Engineer: The target is a DUF302 domain-containing protein from Actinomycetes: MNLRTRHLQVFGVIDHAAAARTAGLTMLFETVIVFGNPAVGTALMLADPRIGYDLPMRMLVRALPTGGSEIVYRDPMTLASEYDLADVVPVLEKLSSLLLDIADGIR

The starting nanobody, numbered sequentially, is: QVQLQESGGGLVQPGGSLRLSCAASGFTDDFFNLRWYRQAPGEEREFVAFILITGDLRNYADSVKGRFTISRDNGKNTLYLQMNSLKPEDTAVYFCVASDILGRFSWGQGTQVTVSS

This is the structural model for those sequences.
Amino acid sequence: MNLRTRHLQVFGVIDHAAAARTAGLTMLFETVIVFGNPAVGTALMLADPRIGYDLPMRMLVRALPTGGSEIVYRDPMTLASEYDLADVVPVLEKLSSLLLDIADGIR
Amino acid sequence: QVQLQESGGGLVQPGGSLRLSCAASGFTDDFFNLRWYRQAPGEEREFVAFILITGDLRNYADSVKGRFTISRDNGKNTLYLQMNSLKPEDTAVYFCVASDILGRFSWGQGTQVTVSS
């Protein structure tokens, strides 16, 4: 997984298809990866502590009914409109660019 | 699906100006983030500028602050990059990038900007 080579820590993996099976149900592969860099997350929370509600970052990987897969995640730059992050906008941009590179590399 | 087409690139002398355009089609009101990236030969992609769909927040790479201005015209579904005081280090292929609410990204094909005497 590209996350470790980019100094990102995986905090959790939520396998929705496996959870569905424990409930006796079937669905296509759909997995959420919860990840971040504690230093980056701390810098953001120091700027606006309320952002902890939206951290750490999450990335969804799911199978498409037509074949192939899709990656979904929230663009970190969107957080600049929701929180007082003026002093750390470059941190958000760097994270956004990193996630774009990761998503592009998986595709 | 969003389709992006850049235009406005070209050859310009140092100190000159260019205005890049990115025409977007196939998107709905719920795609949010438009931005410019650039890539010089042998270099990694570099962030240039970002604008929210509302137009009320813009962000620039330090290397272009005060010289470049990003803007958008939602009525024409067009993203612009006004580049002033151009320098040789601004030479690159410039790409526009759009993301939607689900974080799906679309890239344009790129337009070449060359700054040289």
């Amino acid at each position: 997984m590209n996350l470790r080579t980019r100094h990102l820590q995986v905090f959790g993996v939520i396998d929705h298809a496996a959870a569905a099976r424990t409930a006796g149900l079937t669905m296509l592969f759909e997995t959420v990866i919860v990840f971040g860099n504690p230093a980056v997350g701390t810098a953001l929370m120091l700027a606006d502590p309320r952002i902890g509600y939206d951290l750490p970052m999450r990335m969804l990987v799911r199978a498409l009914p037509t074949g192939g897969s899709e990656i979904v995640y929230r663009d970190p730059m969107t957080l600049a409109s929701e929180y007082d992050l003026a002093d750390v906008v470059p941190v958000l941009e760097k994270l956004s660019s990193l996630l774009l590179d990761i998503a592009d590399g998986i595709r | 699906q969003v389709q992006l087409q850049e235009s406005g690139g070209g050859l310009v002398q140092p100190g000159g100006s260019l205005r890049l355009s990115c025409a977007a089609s196939g998107f709905t009101d719920d795609f949010f983030n438009l931005r410019w990236y650039r890539q010089a030969p042998g270099e990694e992609r570099e962030f240039v500028a970002f604008i929210l769909i509302t137009g009320d927040l813009r962000n620039y790479a330090d290397s272009v602050k005060g010289r470049f201005t990003i803007s958008r015209d939602n009525g024409k579904n067009t993203l612009y990059l006004q580049m002033n005081s151009l320098k040789p280090e601004d030479t690159a292929v410039y790409f526009c990038v759009a993301s939607d609410i689900l974080g799906r990204f679309s890239w344009g094909q790129g337009t070449q900007v060359t700054v040289s005497s």

Analyst: All structures and outcomes here are computed, not measured in experiments.

Engineer: What does L57F+L102F+G103E+F105Y, spanning the binder's CDR2 and CDR3, do in the first trial?

Analyst: The starting design has no reliable placement on the target, so the old contacts are unknown. The variant underperforms in silico. It cannot be placed reliably either, leaving the cause open.

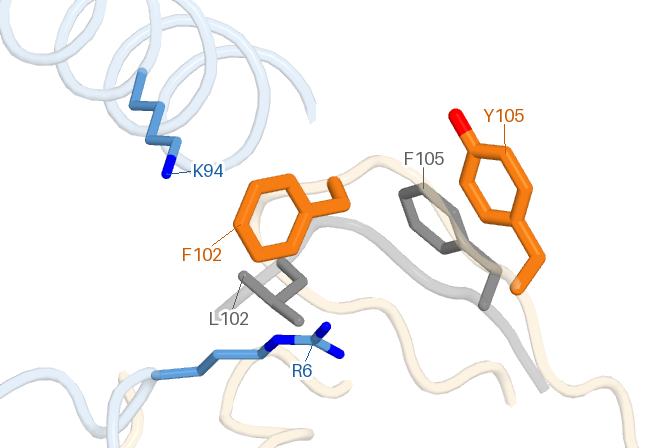
L102F and F105Y near target R6 and K94, with the old binder overlaid on the new pose, old side chains gray, new ones orange and target residues blue. Dashes in these pictures mark polar contacts in a single prediction; the text goes by what most predictions agree on, which may be fewer bonds.

Engineer: What about N33K+R35E+G103R+R104E, in CDR1 and CDR3?

Analyst: This is predicted to destabilize the complex relative to the start. Every swap alters charge, but there is no dependable pose to explain the loss.

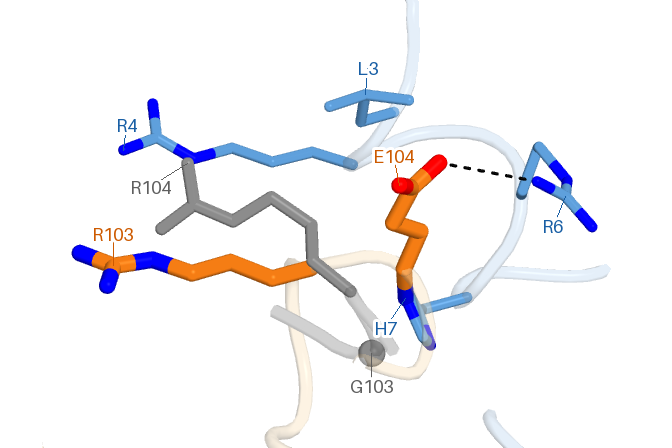
R104E and G103R near target L3, R4, R6 and H7, with the old binder overlaid on the new pose.

Engineer: And F105L alone, in CDR3?

Analyst: Trading the aromatic ring for leucine underperforms in silico. The contacts remain uncertain.

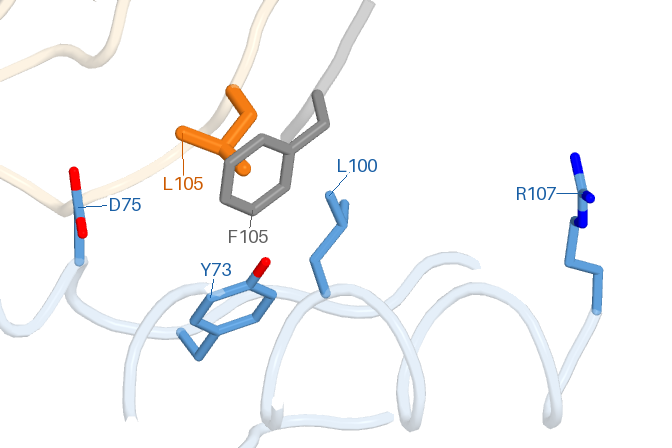
F105L with target Y73, D75, L100 and R107.

Engineer: How does L102M+F105I fare?

Analyst: It is predicted to destabilize the complex. Both positions stay hydrophobic, and no clear binding mode emerges.

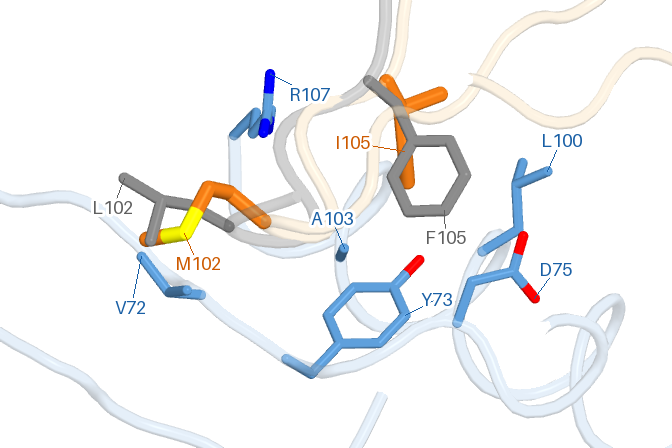
F105I and L102M with target V72, Y73, D75 and L100.

Engineer: What if CDR1 loses a positive charge through R35N?

Analyst: That underperforms in silico, again without trustworthy contacts. The start remains the best design so far.

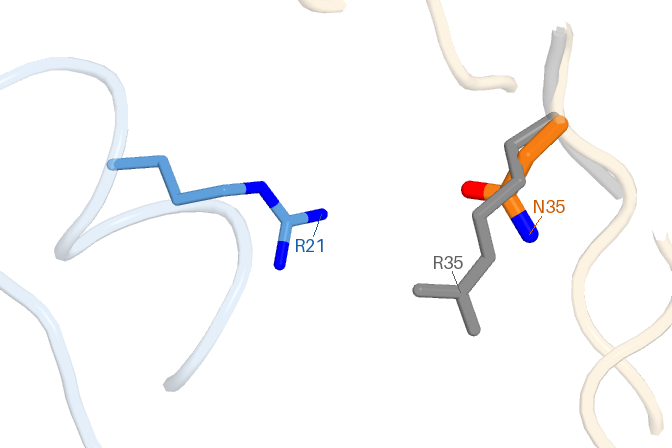
R35N near target R21, with the old binder overlaid on the new pose.

Engineer: What does I101A do in CDR3?

Analyst: The isoleucine's contacts are unknown. The swap is predicted to stabilize the complex and is carried forward. The binder now has a credible pose, although its A101 makes no lasting contact. Perhaps the smaller side chain lets the loop settle against the target.

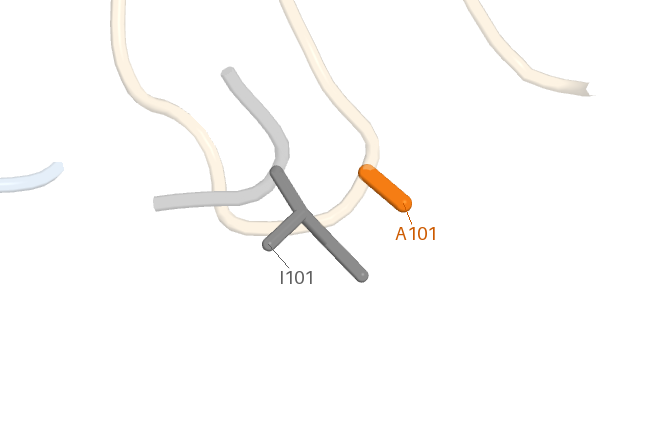
I101A, with no target residue near enough to draw.

Engineer: On that background, what about F105H?

Analyst: Binder F105 rests against target Y73, D75 and L100. Histidine outperforms it in silico and is kept. It lies against target helix residues L100, A103 and D104 and hydrogen-bonds to D104, which suggests that a polar ring suits this partly acidic patch.

The pose also shifts. Binder F32 gains contact with target D75, M77 and T78, while binder N33, Y37 and S99 lose interactions with target T78, S97 and D75, respectively.

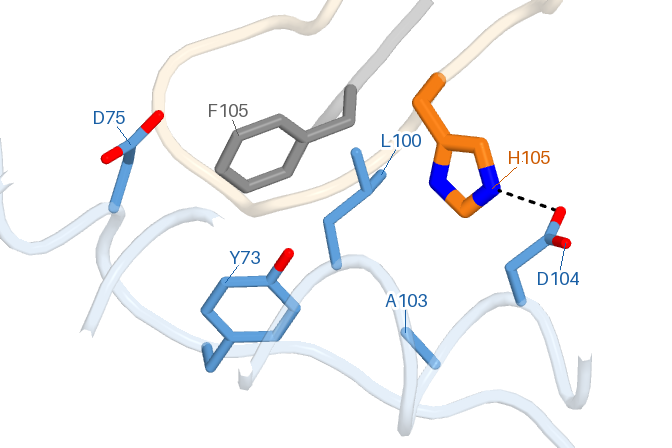
F105H with target Y73, D75, L100, A103 and D104.

Engineer: What happens next door with R104P?

Analyst: Binder R104 forms a salt bridge with target E70. Proline is predicted to destabilize the complex greatly, and the pose becomes uncertain. Losing the charge pair or restricting the backbone could be responsible.

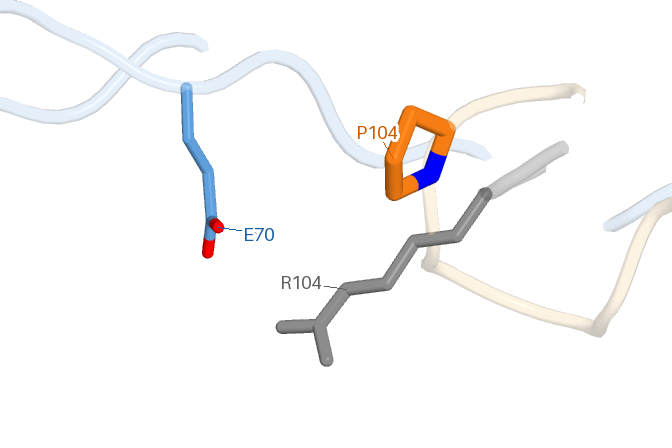
R104P near target E70, with the variant overlaid on the earlier design's pose.

Engineer: And R104G, replacing that same partner of target E70?

Analyst: It also underperforms by a wide margin in silico, with no reliable pose, so arginine stays. Since flexible glycine and rigid proline both suffer, the lost salt bridge is the likelier cause in this design.

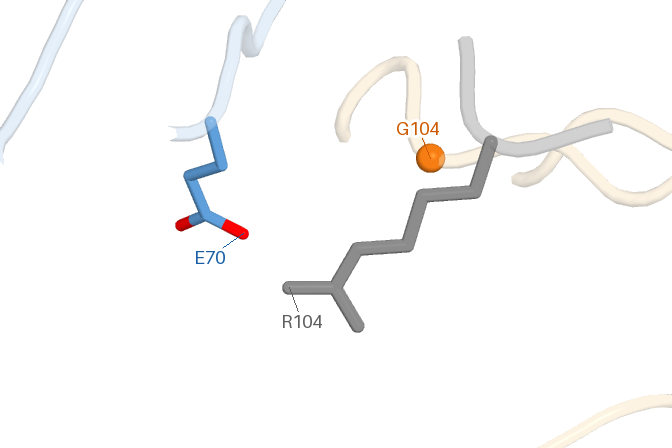
R104G near target E70.

Engineer: How about L52N+S99H?

Analyst: In CDR2, L52 sits against target M77, and in CDR3, S99 only grazes target D75. The pair outperforms in silico, giving a new best design so far. Binder N52 has no stable contact, but H99 nestles against target Y73 and D75 and hydrogen-bonds to the Y73 backbone.

Binder R35 gains a salt bridge with target E93, and binder N33 regains its hydrogen bond to target T78, while binder F32 loses its recent contacts. The histidine's longer reach plausibly helps, though neither swap is tested alone.

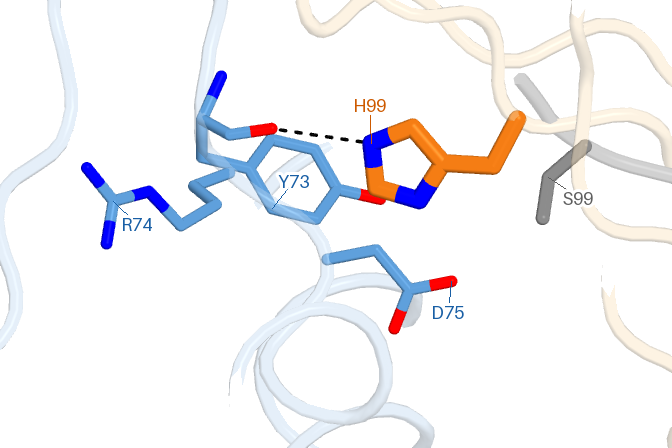
S99H with target Y73, R74 and D75.

Engineer: What comes of F31T+L34M+T54D+R104P?

Analyst: The first three positions, in CDR1 and CDR2, have no consistent target contact, and binder R104 now only brushes target E70 and V72. The set is predicted to stabilize the complex, and all four swaps are kept.

Only P104 among them reaches the target, lightly touching its E70, I71 and V72. Binder A101 gains a backbone-to-backbone hydrogen bond with target D75, and binder L102 settles against target V72 and Y73, while binder N33 loses its bond to target T78. Proline may be acceptable now because there is no salt bridge left to lose here, but the credit belongs to the group.

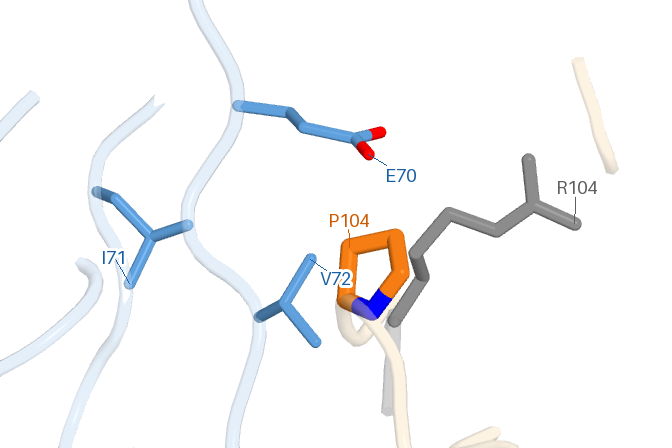
R104P with target E70, I71 and V72.

Engineer: What about D29F+D100P?

Analyst: D29 in CDR1 has no regular partner, and D100 in CDR3 just skims target D75. The variant outperforms in silico and is carried forward. The new residues touch no more than the old ones, and binder Y37 loses packing against target S97, so contacts do not explain the gain. A stiffer loop or less negative charge near target D75 might contribute.

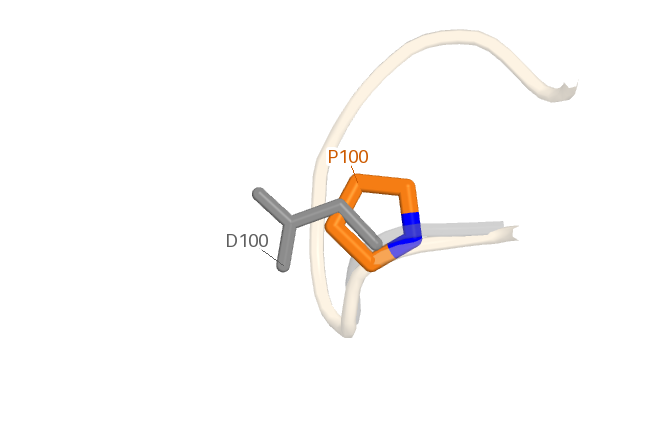
D100P, with no target residue near enough to draw.

Engineer: What does L102V do?

Analyst: Binder L102 lies across target V72, Y73 and R74. Predicted stability is about unchanged, so leucine stays. Valine retains only the R74 contact, while binder P104 gains packing against target E70.

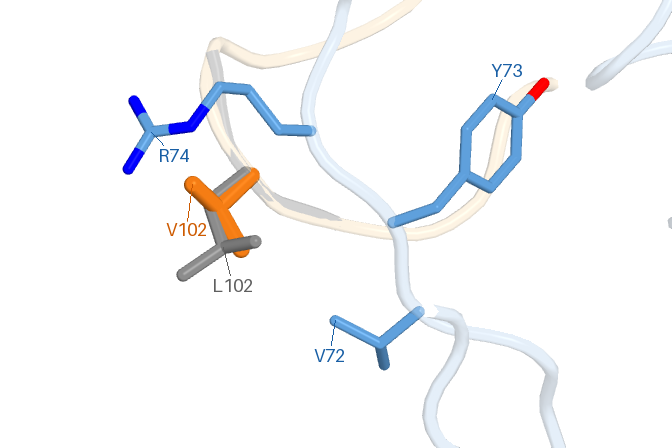
L102V with target V72, Y73 and R74.

Engineer: And L102I, against those same three target residues?

Analyst: It performs about equally in silico and is not adopted. Isoleucine also keeps only target R74, suggesting that leucine's extra contacts add little.

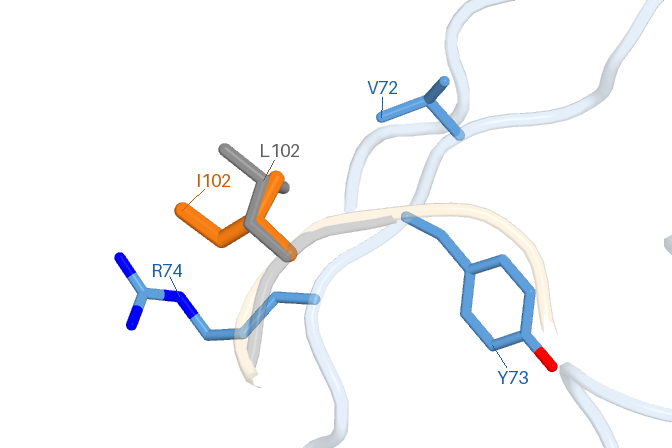
L102I with target V72, Y73 and R74.

Engineer: How does D30S+T31D+D56S+P104G compare?

Analyst: Of these binder residues, only P104 reaches the target, grazing its E70, I71 and V72. The variant roughly ties the best design so far in silico and is set aside. Glycine lightly touches target I71, V72 and R107, and the other three still lack partners. Proline's rigidity therefore seems dispensable here.

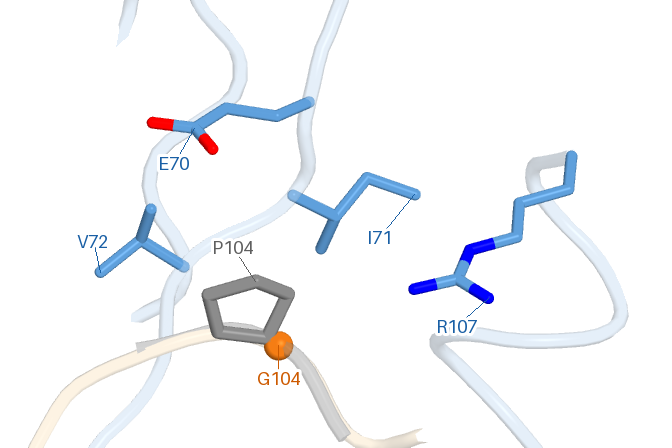
P104G with target E70, I71, V72 and R107.

Engineer: What about F50R+G103R?

Analyst: F50 in CDR2 presses against target M77, and G103 in CDR3 shares a backbone hydrogen bond with target Y73. The pair is predicted to destabilize the complex severely. No dependable pose remains, and either bulky, charged arginine could be at fault.

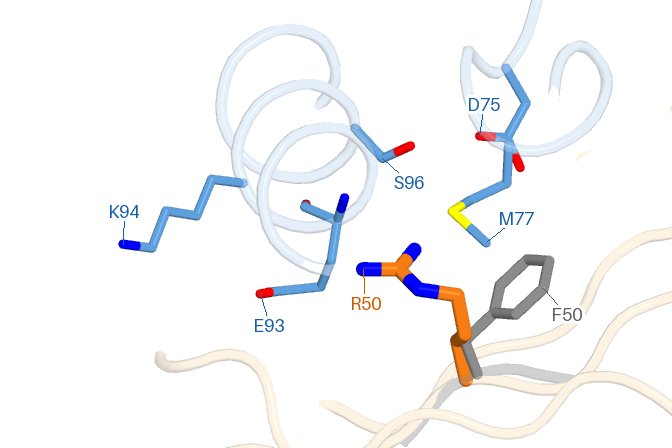
F50R with target D75, M77, E93, K94 and S96.

Engineer: And G103R alone, at the position bonded to target Y73?

Analyst: It underperforms heavily in silico. Arginine loses that bond and merely brushes target V72. Binder A101 loses its backbone bond to target D75, and binder L102 loses target Y73 and R74. New contacts from binder N33 and P104 do not compensate. A side chain here probably prevents the two backbones from approaching closely.

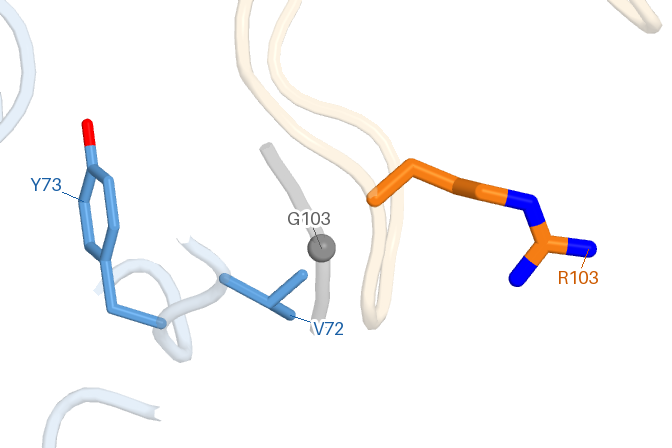
G103R with target V72 and Y73.

Engineer: What does F50W+G103Y do, again replacing the partners of target M77 and Y73?

Analyst: It is predicted to destabilize the complex greatly, so both original residues stay. Binder W50 keeps target M77 and adds a hydrogen bond to target D75, but binder Y103 loses the backbone bond and only skims target V72. Binder R35 and L57 also lose target E93 and M77, respectively. This fits a need for glycine, though tryptophan's own effect is unresolved.

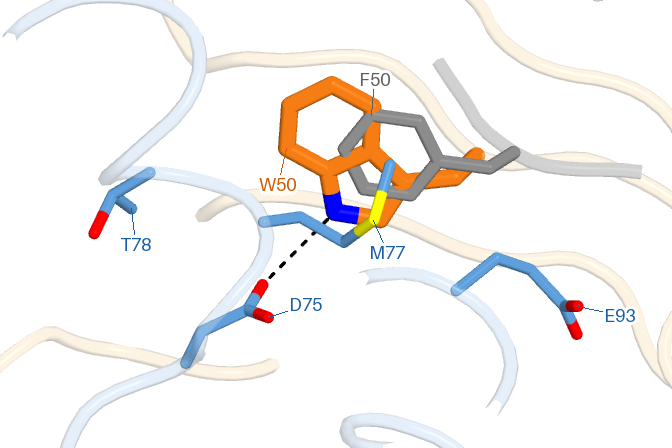
F50W with target D75, M77, T78 and E93.

Engineer: What happens with H105F?

Analyst: Binder H105 now hydrogen-bonds to target Y73 and D104 and rests against target Y73 and L100. Phenylalanine underperforms it in silico. It contacts target Y73, L100, A103 and D104, but its ring cannot form either hydrogen bond. Polar bonding apparently matters more here than broader packing.

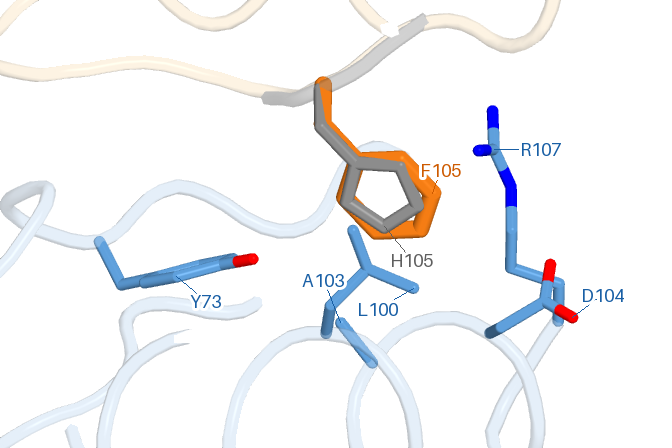
H105F with target Y73, L100, A103, D104 and R107.

Engineer: Which design is best overall?

Analyst: The one carrying D29F+F31T+L34M+L52N+T54D+S99H+D100P+I101A+R104P+F105H far outperforms the start in silico and has a confidently modelled interface. Its sequence is: QVQLQESGGGLVQPGGSLRLSCAASGFTFDTFNMRWYRQAPGEEREFVAFINIDGDLRNYADSVKGRFTISRDNGKNTLYLQMNSLKPEDTAVYFCVAHPALGPHSWGQGTQVTVSS

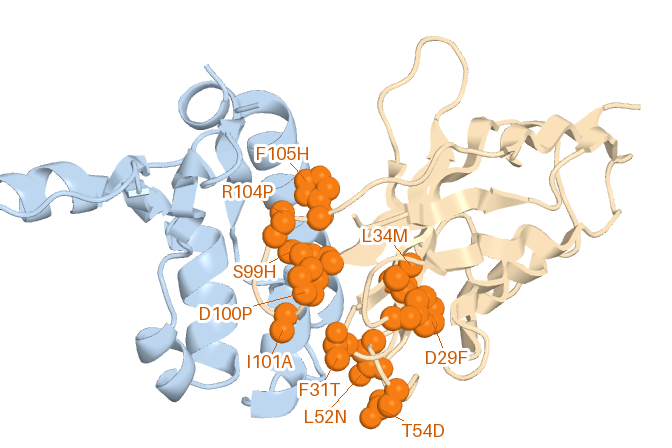
The whole final complex, with the target pale blue, the binder pale orange and side chains that differ from the start as orange spheres.

Engineer: What does this target want from a binder?

Analyst: The predictions favor a CDR3 that lies close along the target's backbone, with binder A101 bonded to target D75 and binder G103 to target Y73. They favor small residues at those two binder positions, flanked by rings that can both pack and hydrogen-bond. Binder H99 bonds to the backbone of target Y73, and binder H105, whose benefit single swaps support, bonds to target Y73 and D104. At binder position 102, leucine, valine and isoleucine serve about equally.

Around that loop, the model puts hydrophobic binder F50 and L57 on target M77, and aromatic framework residues Y37 and W107 on target L100. Positively charged binder R35 pairs with target D75 and E93, and polar binder N33 bonds to target D75. The individual contributions of these contacts are less certain.

The predictions argue against bulk at binder position 103, a purely hydrophobic side chain at 105, and removing binder R104 while it still forms a salt bridge with target E70. Once that bridge is gone, designs with proline or glycine there fare well.